User: The target is a bacterial DUF4911 domain-containing protein. Its site mixes hydrophobic strand residues with glutamates and lysines, so an antibody Fv must cover greasy surface without stranding charges away from water. Which side chains suit it?

Target: MSESVLRIYFPKEEIVFLQTLIESLEGKAMILYTYVEENVGIMDLSFDSKFSKDINSFLKEVSEYFPLIYEPVNFGNA

Starting Fv: VH: EVQLVQSGAEVKKPGSSVKVSCKASGYTFNNYAISWVRQAPGQGLEWMGEIIPIRGRTYYAQKFQGRVTITADESTSTAYMELSSLRSEDTAVYYCARGQGGAFDGLKYWGQGTLVTVSS VL: NFMLTQPHSVSESPGKTVTISCTRSSGSIGGYDVQWYQQRPGSAPTTVIYRDDKRPSGVPDRFSGSIDSSSNSASLTISGLKTEDEADYYCQSSDLLLAIAVFGGGTKLTVL

Backbone model:
Amino acid sequence: MSESVLRIYFPKEEIVFLQTLIESLEGKAMILYTYVEENVGIMDLSFDSKFSKDINSFLKEVSEYFPLIYEPVNFGNA
Amino acid sequence: EVQLVQSGAEVKKPGSSVKVSCKASGYTFNNYAISWVRQAPGQGLEWMGEIIPIRGRTYYAQKFQGRVTITADESTSTAYMELSSLRSEDTAVYYCARGQGGAFDGLKYWGQGTLVTVSS
Amino acid sequence: NFMLTQPHSVSESPGKTVTISCTRSSGSIGGYDVQWYQQRPGSAPTTVIYRDDKRPSGVPDRFSGSIDSSSNSASLTISGLKTEDEADYYCQSSDLLLAIAVFGGGTKLTVL
């Protein structure tokens, strides 16, 4: 299996900005869904595992602009 | 200024448990994972596991699965590592450390270390 | 699960250049960022390289990091060696898919 999924936690006010930035990845990643829970934005991001370093580097760069933490989702990591 | 301050050294008997605390300051506690790393005397660094405080999600190295419990208390900005069924081989300095944001991230800020000595 | 292998020790004279290798046993070294930590006796580790080749503020530019995909390894290079560079050095990387972080075994640098 080559799919990986990350769950991203970020300020809900940044939903549109983050979605726009992810579009710049041009098919390397796909947003599965985005929602808000207790004022925290939550986004599940899917990508081919071969792009893991690209996605990780992208997310670390985004974290310089607003608080952003992410973790693997169990199914994608099992 | 980010700081991680750990609880003091402990001397334990084999078979007992130890719980080391790591109080964080200078940042929003829920925004970053906390990792635990140990170092036996004269040995290298060994990753034990980490916690993502916002959801309390934990990950453990296979070697410690079943013996280690990592927790966090947002209200006090404190992470904890508890190691049970202690053996003499668990004598080590235990560090907490904070990453850059993502899980399994590089560790940027380190606590001062807590020496745990296990002897009869 | 993977291992990161480092030489046990390296030594070199002041003013010279040393390179410490870090080889990943399985999976690609290029999959996740590699960090390098310096540790002096009795102290917590400190970061000298992060994200493969970047230096934190305050780390001299004589410290550099690199990745070699063909040998599946990372390297820490220290030029213009100074006696204060004598320390233990650890590489570290993670694998998000395996949900683990791994340290190399460490390298003792002696500056003669």

Advisor: The structures and binding effects described here are all computed rather than measured. Numbering runs sequentially along each chain. Binder residues carry VH or VL, and the parent is always the best design so far.

User: VH Gly106 in CDR-H3 has no lasting target contact. Does the binder attach better after VH G106H?

Advisor: No, it is predicted to attach about as before, so the parent stays. The histidine finds no steady partner either, which probably explains why it is tolerated.

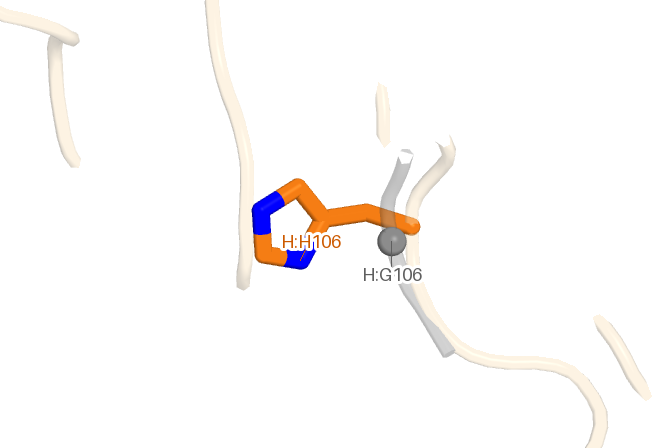
VH G106H, with the old side chain gray and the new orange; target residues, blue in close-ups, are too distant to appear here. Dashes in these pictures mark polar contacts in a single prediction; a bond that most other predictions lack is treated as absent in the text.

User: VH Ile52 rests on target Ile69 and Glu71, and VL Leu97 on target Ser4. What's the likely effect of VH I52L with VL L97R?

Advisor: Likely a gain in binding, and this mutant becomes the parent. VH Leu52 keeps both partners, VL Arg97 grazes target serines, and VH Gly101 gains a backbone hydrogen bond with target Tyr70, though VL salt bridges to target Lys60 and Glu64 disappear. Arginine may suit its polar surroundings better, but either edit could be responsible.

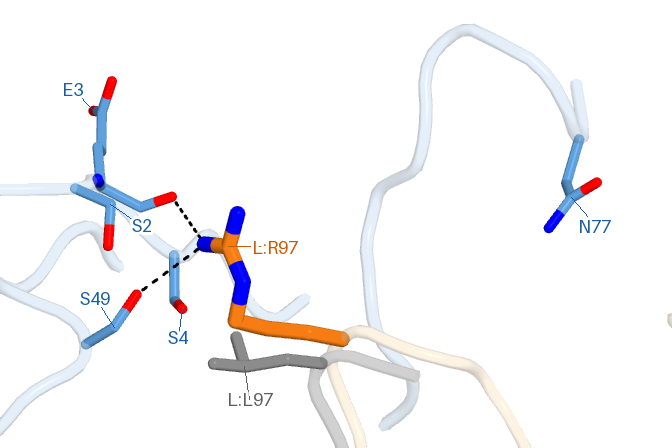
VL L97R with target Ser2, Glu3, Ser4 and Ser49.

User: In CDR-H2, VH Ile54 touches target Tyr9 and Val40, while VH Arg55 lies against target Tyr9 and pairs with target Glu37. Is VH I54F with VH R55Y favourable or unfavourable?

Advisor: Unfavourable, by prediction. VH Tyr55 reaches target Tyr9, Val40 and Ile69, but VH Phe54 finds no steady contact. The new packing apparently cannot repay the lost salt bridge and isoleucine contacts.

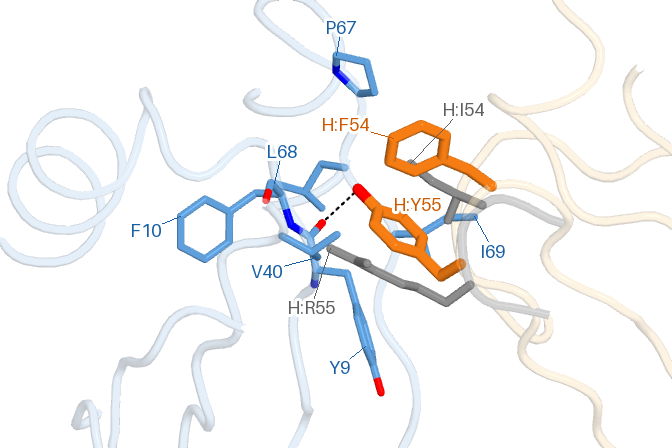
VH R55Y and I54F near target Tyr9, Val40 and Ile69, with the old binder laid onto the new pose.

User: VH Asn30 grazes target Ile69, and VH Gly101 bonds to the backbone of target Tyr70. Is binding stronger or weaker with VH N30F and VH G101L?

Advisor: Weaker, as modelled. VH Phe30 has no steady partner, and VH Leu101 meets target Ser63 but loses the backbone bond. Its bulk may keep CDR-H3 from settling against the strand.

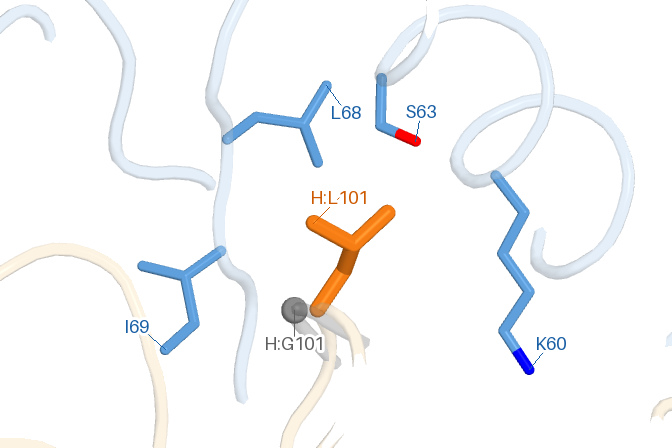
VH G101L with target Lys60, Ser63, Leu68 and Ile69.

User: VH N30Y replaces that same asparagine, and VL Y32T removes a ring resting on target Ser52. Does this mutant lose affinity?

Advisor: Yes, predicted affinity is lost. VH Tyr30 makes no lasting contact, while VL Thr32 gains a backbone hydrogen bond to target Lys53. The cost could lie in the lost VL ring or the idle VH one.

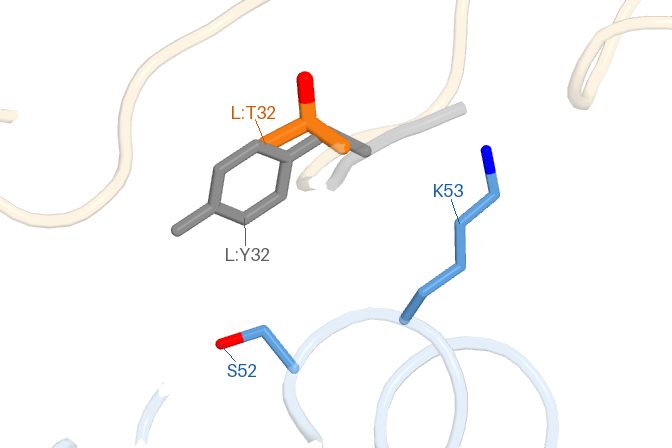
VL Y32T with target Ser52 and Lys53.

User: VH Tyr32 brushes target Ile69, while VH Tyr59 hydrogen-bonds to target Glu71 and leans on target Pro72. How does VH Y32M with VH Y59M change binding?

Advisor: It severely erodes predicted binding. VH Met32 still brushes target Ile69 and VH Met59 still meets the proline, but the glutamate bond is gone, as is the backbone bond of VH Gly101. Methionine's lack of a hydroxyl to offer that carboxylate is a plausible cause.

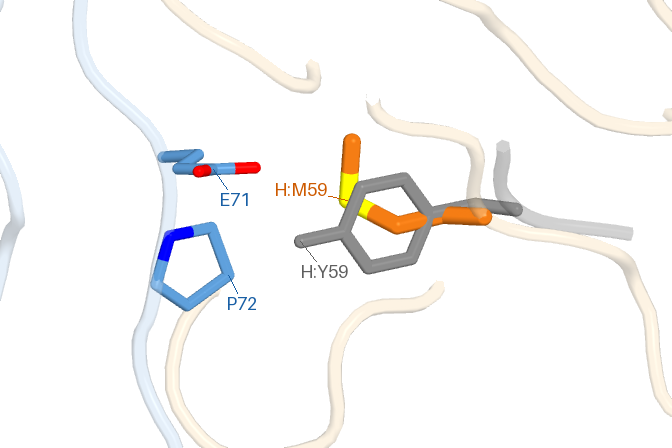
VH Y59M with target Glu71 and Pro72.

User: VH Y59L replaces the same tyrosine, and VH A33F enlarges a residue just reaching target Ile69. Does this mutant attach better?

Advisor: No, it is expected to attach far less well. VH Phe33 presses on target Ile69, but VH Leu59 loses both tyrosine contacts, and VH Asn31, Leu52 and Ile54 each lose some packing. Crowding by the phenylalanine may compound the missing hydrogen bond.

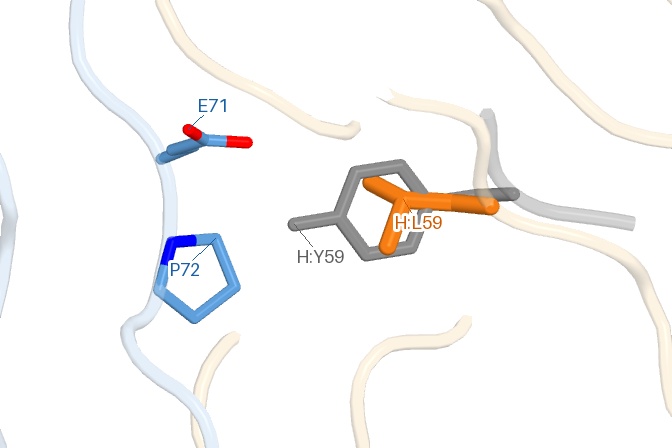
VH Y59L beside target Glu71 and Pro72.

User: VH Leu52 sits against target Ile69 and Glu71, and VL Ala99 skims target Asn74 and Asn77. What's the likely effect of VH L52M with VL A99T?

Advisor: Likely a loss in binding. VH Met52 adds target Tyr70 to its partners and VL Thr99 reaches target Pro72, so the contacts don't explain the predicted decline.

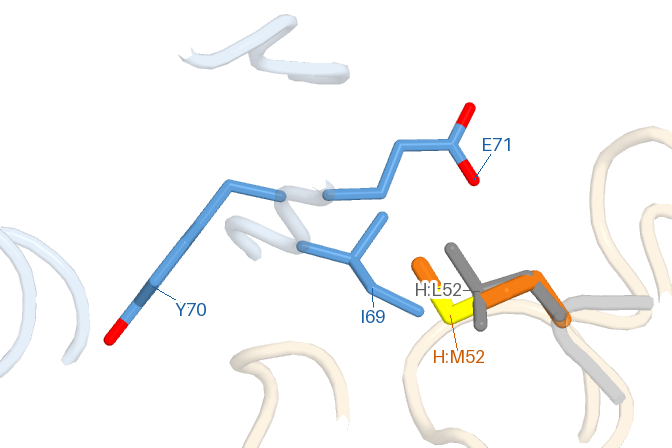
VH L52M with target Ile69, Tyr70 and Glu71.

User: VH Phe104 covers target Pro72, and VL Gly31 lightly touches target Ser52 and Lys53. State whether VH F104K with VL G31E is favourable.

Advisor: Strongly unfavourable in the prediction. The mutant cannot be placed reliably on the target, so its contacts are unknown. Swapping a ring on proline for a charge is probably costly, although the glutamate may contribute.

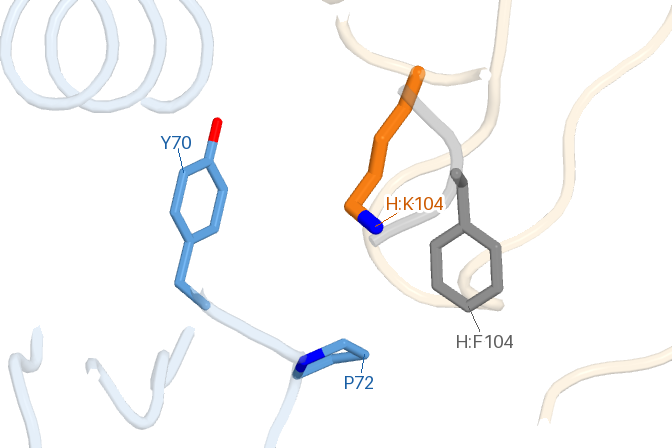
VH F104K with target Tyr70 and Pro72.

User: VH Gly102 makes glancing contact with target Lys60 and Tyr70. Does VH G102Y alone make binding stronger or weaker?

Advisor: Much weaker, as computed. The tyrosine lies against both residues, while VL Asp33 loses its hydrogen bond to target Asn56. That hardly explains so large a drop; perhaps the loop needs glycine's small size or backbone freedom.

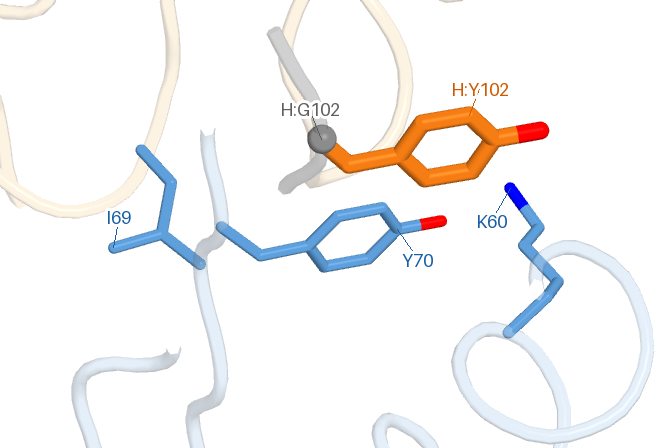
VH G102Y with target Lys60, Ile69 and Tyr70.

User: VH Y59N replaces the tyrosine on target Glu71 and Pro72, and VL G31H the glycine near target Ser52 and Lys53. Is affinity lost?

Advisor: Yes, modelled affinity falls. VL His31 meets target Ser49 and Lys50, and VH Asn59 keeps the glutamate bond but leaves the proline. The loss is milder than with methionine or leucine there, suggesting that bond and ring both matter, though the accompanying edits differ.

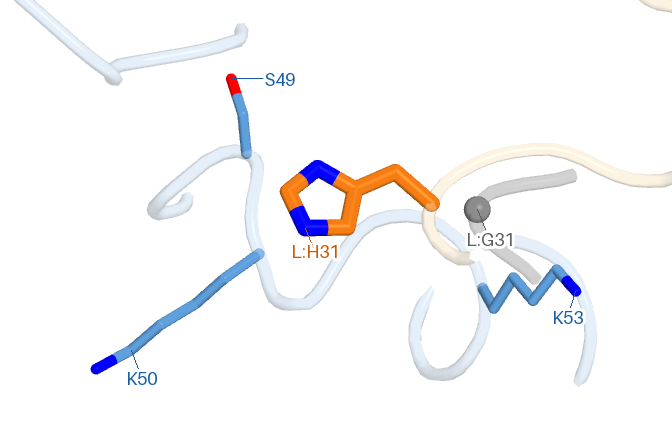
VL G31H with target Ser49, Lys50 and Lys53.

User: VH Gln100 grazes target Lys60, and VL Leu96 skims target Leu6, Pro72 and Asn74. How does VH Q100W with VL L96N change binding?

Advisor: It sharply erodes computed binding. VH Trp100 finds no steady partner, VL Asn96 hydrogen-bonds to target Asn56, and VH Gly101 loses its backbone bond. Tryptophan may distort CDR-H3, and asparagine may poorly suit the leucine's largely nonpolar neighbours.

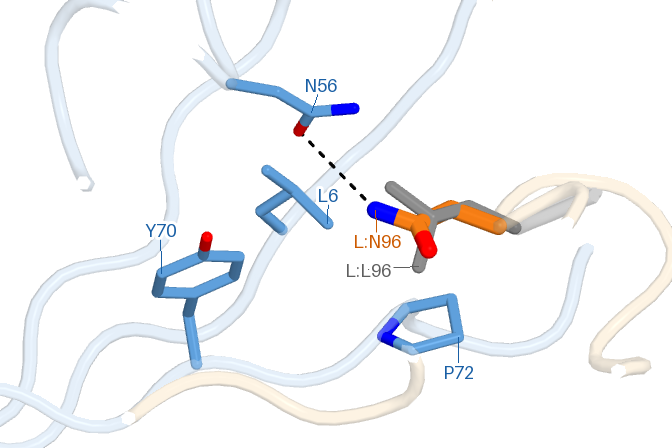
VL L96N with target Leu6, Asn56, Tyr70 and Pro72.

User: VH L52V shortens the leucine on target Ile69 and Glu71, and VH R55M replaces the arginine engaging target Tyr9 and Glu37. Does this mutant attach better?

Advisor: No, it is predicted to attach less well. VH Val52 keeps only target Ile69, VH Met55 keeps only target Tyr9, and the VH Gly101 backbone bond disappears. Shorter reach and a missing positive charge probably cost the contacts with both glutamates.

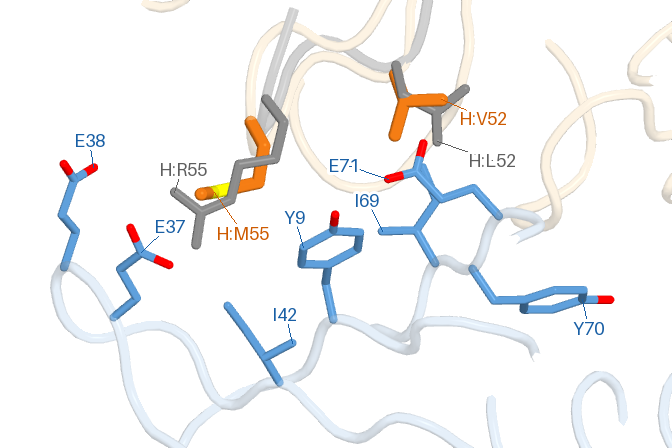
VH R55M and L52V with target Tyr9, Glu37, Ile69 and Glu71.

User: VH Arg57 forms a salt bridge with target Glu71, and VH Gln100 just reaches target Lys60. What's the likely effect of VH R57S with VH Q100D?

Advisor: A predicted gain in binding, so both edits join the parent. VH Ser57 hydrogen-bonds to target Glu71, while VH Asp100 still only brushes the lysine. Serine may satisfy the glutamate without immobilising a long side chain, and aspartate may attract the nearby positive charge; their shares cannot be separated.

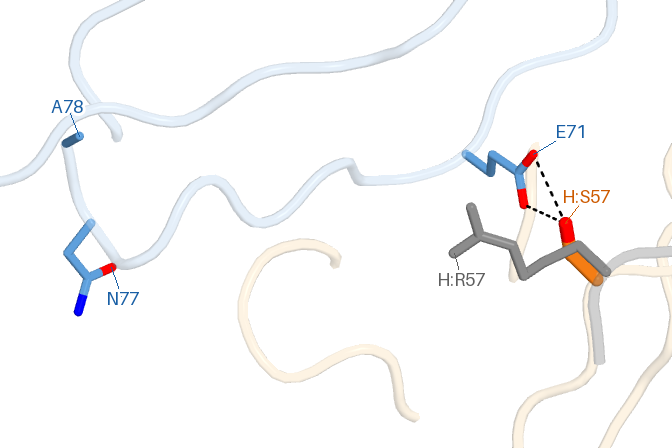
VH R57S with target Glu71, Asn77 and Ala78.

User: VH Arg55 rests on target Tyr9 and pairs with target Glu37, while VH Asp105 pairs with target Lys60. Is VH R55K with VH D105G favourable or unfavourable?

Advisor: Neither; it looks neutral in the prediction, and the parent stays. VH Lys55 keeps both of the arginine's contacts, while VH Gly105 gives up the salt bridge. That bridge may be dispensable, perhaps because VH Asp100 also lies near target Lys60.

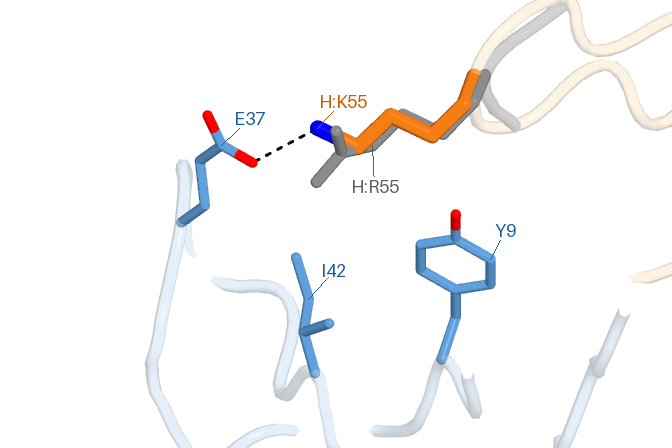
VH R55K with target Tyr9, Glu37 and Ile42.

User: VL Gly31 in CDR-L1 now shares a backbone hydrogen bond with target Lys53. Is binding stronger or weaker with VL G31Y alone?

Advisor: Stronger, as modelled, and this mutant becomes the parent. VL Tyr31 keeps that bond and lies against target Ser49 and Lys50. Elsewhere, VL Gly30 bonds to target Lys53, VH Asp100 settles against target Lys60, and VL Arg97 against target Ser2. The ring probably helps by covering surface that glycine leaves bare.

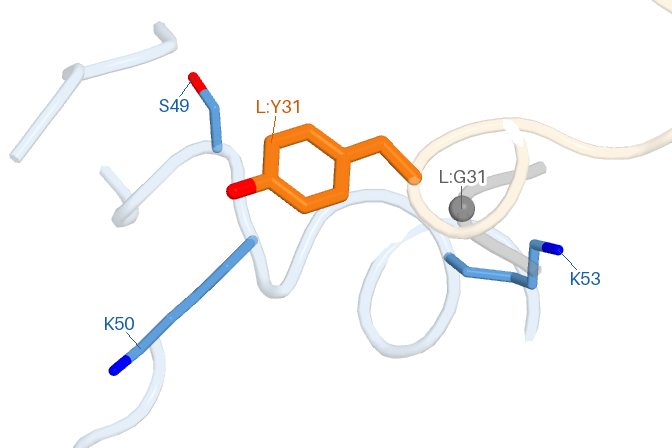
VL G31Y with target Ser49, Lys50 and Lys53.

User: VH Leu52 touches target Ile69 and Glu71, and VH Gly101 bonds to the backbone of target Tyr70. Does VH L52Y with VH G101A lose affinity?

Advisor: Yes, computed affinity drops steeply. Both new residues keep those contacts, and only a bond from VL Arg97 to the backbone of target Glu3 is lost, so the contacts explain little. Either position may lack room for a larger side chain.

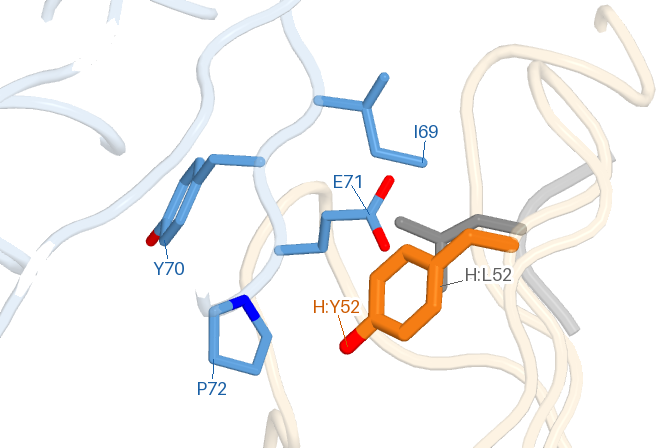
VH L52Y with target Ile69, Tyr70, Glu71 and Pro72.

User: VH Asp105 forms a salt bridge with target Lys60. How does VH D105W alone change binding?

Advisor: It erodes predicted binding. VH Trp105 hydrogen-bonds to target Asn56 and leans on it and target Tyr70, but the salt bridge goes, as does the VL Gly30 bond to target Lys53. Since glycine appears tolerated here, bulk is a likelier cause than lost charge.

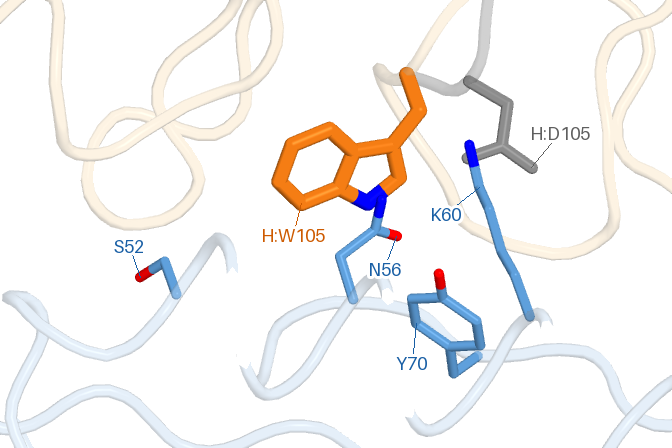
VH D105W with target Ser52, Asn56, Lys60 and Tyr70.

User: Which design is best overall?

Advisor: The mutant carrying VH I52L, R57S and Q100D with VL G31Y and L97R. It is predicted to bind far better than the start, and its interface is modelled with confidence.

Final Fv: VH: EVQLVQSGAEVKKPGSSVKVSCKASGYTFNNYAISWVRQAPGQGLEWMGEILPIRGSTYYAQKFQGRVTITADESTSTAYMELSSLRSEDTAVYYCARGDGGAFDGLKYWGQGTLVTVSS VL: NFMLTQPHSVSESPGKTVTISCTRSSGSIGYYDVQWYQQRPGSAPTTVIYRDDKRPSGVPDRFSGSIDSSSNSASLTISGLKTEDEADYYCQSSDLRLAIAVFGGGTKLTVL

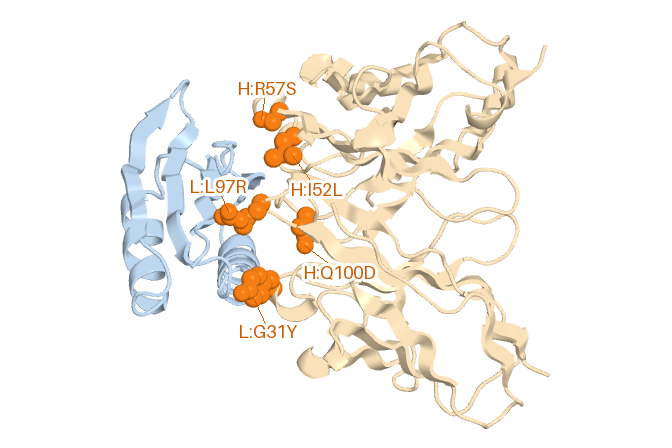
The final complex, with the target pale blue, the binder pale orange, and side chains that differ from the start as orange spheres.

User: What does this target want from a binder?

Advisor: The predictions favour a close fit along the target strand from Ile69 to Pro72. VH Gly101 and Ala103 bond to its backbone, with glycine between them. VH Leu52 supplies a medium-sized aliphatic side chain, VH Ser57 and Tyr59 offer hydroxyls to target Glu71, and the rings of VH Tyr59 and Phe104 cover target Pro72.

Around that core, they favour aliphatic residues at VH 54 and VL 96, a positive charge at VH 55 for target Glu37, and an acid near target Lys60. VL Tyr31 suits target Ser49 and Lys50, and VL Arg97 appears to suit the target's polar N-terminus.

They disfavour bulky replacements at VH 100 to 102 and 105, aromatics at VH 30, 33, 52 and 54, and removal of the rings at VH 59 and 104, although most of these warnings rest on paired edits.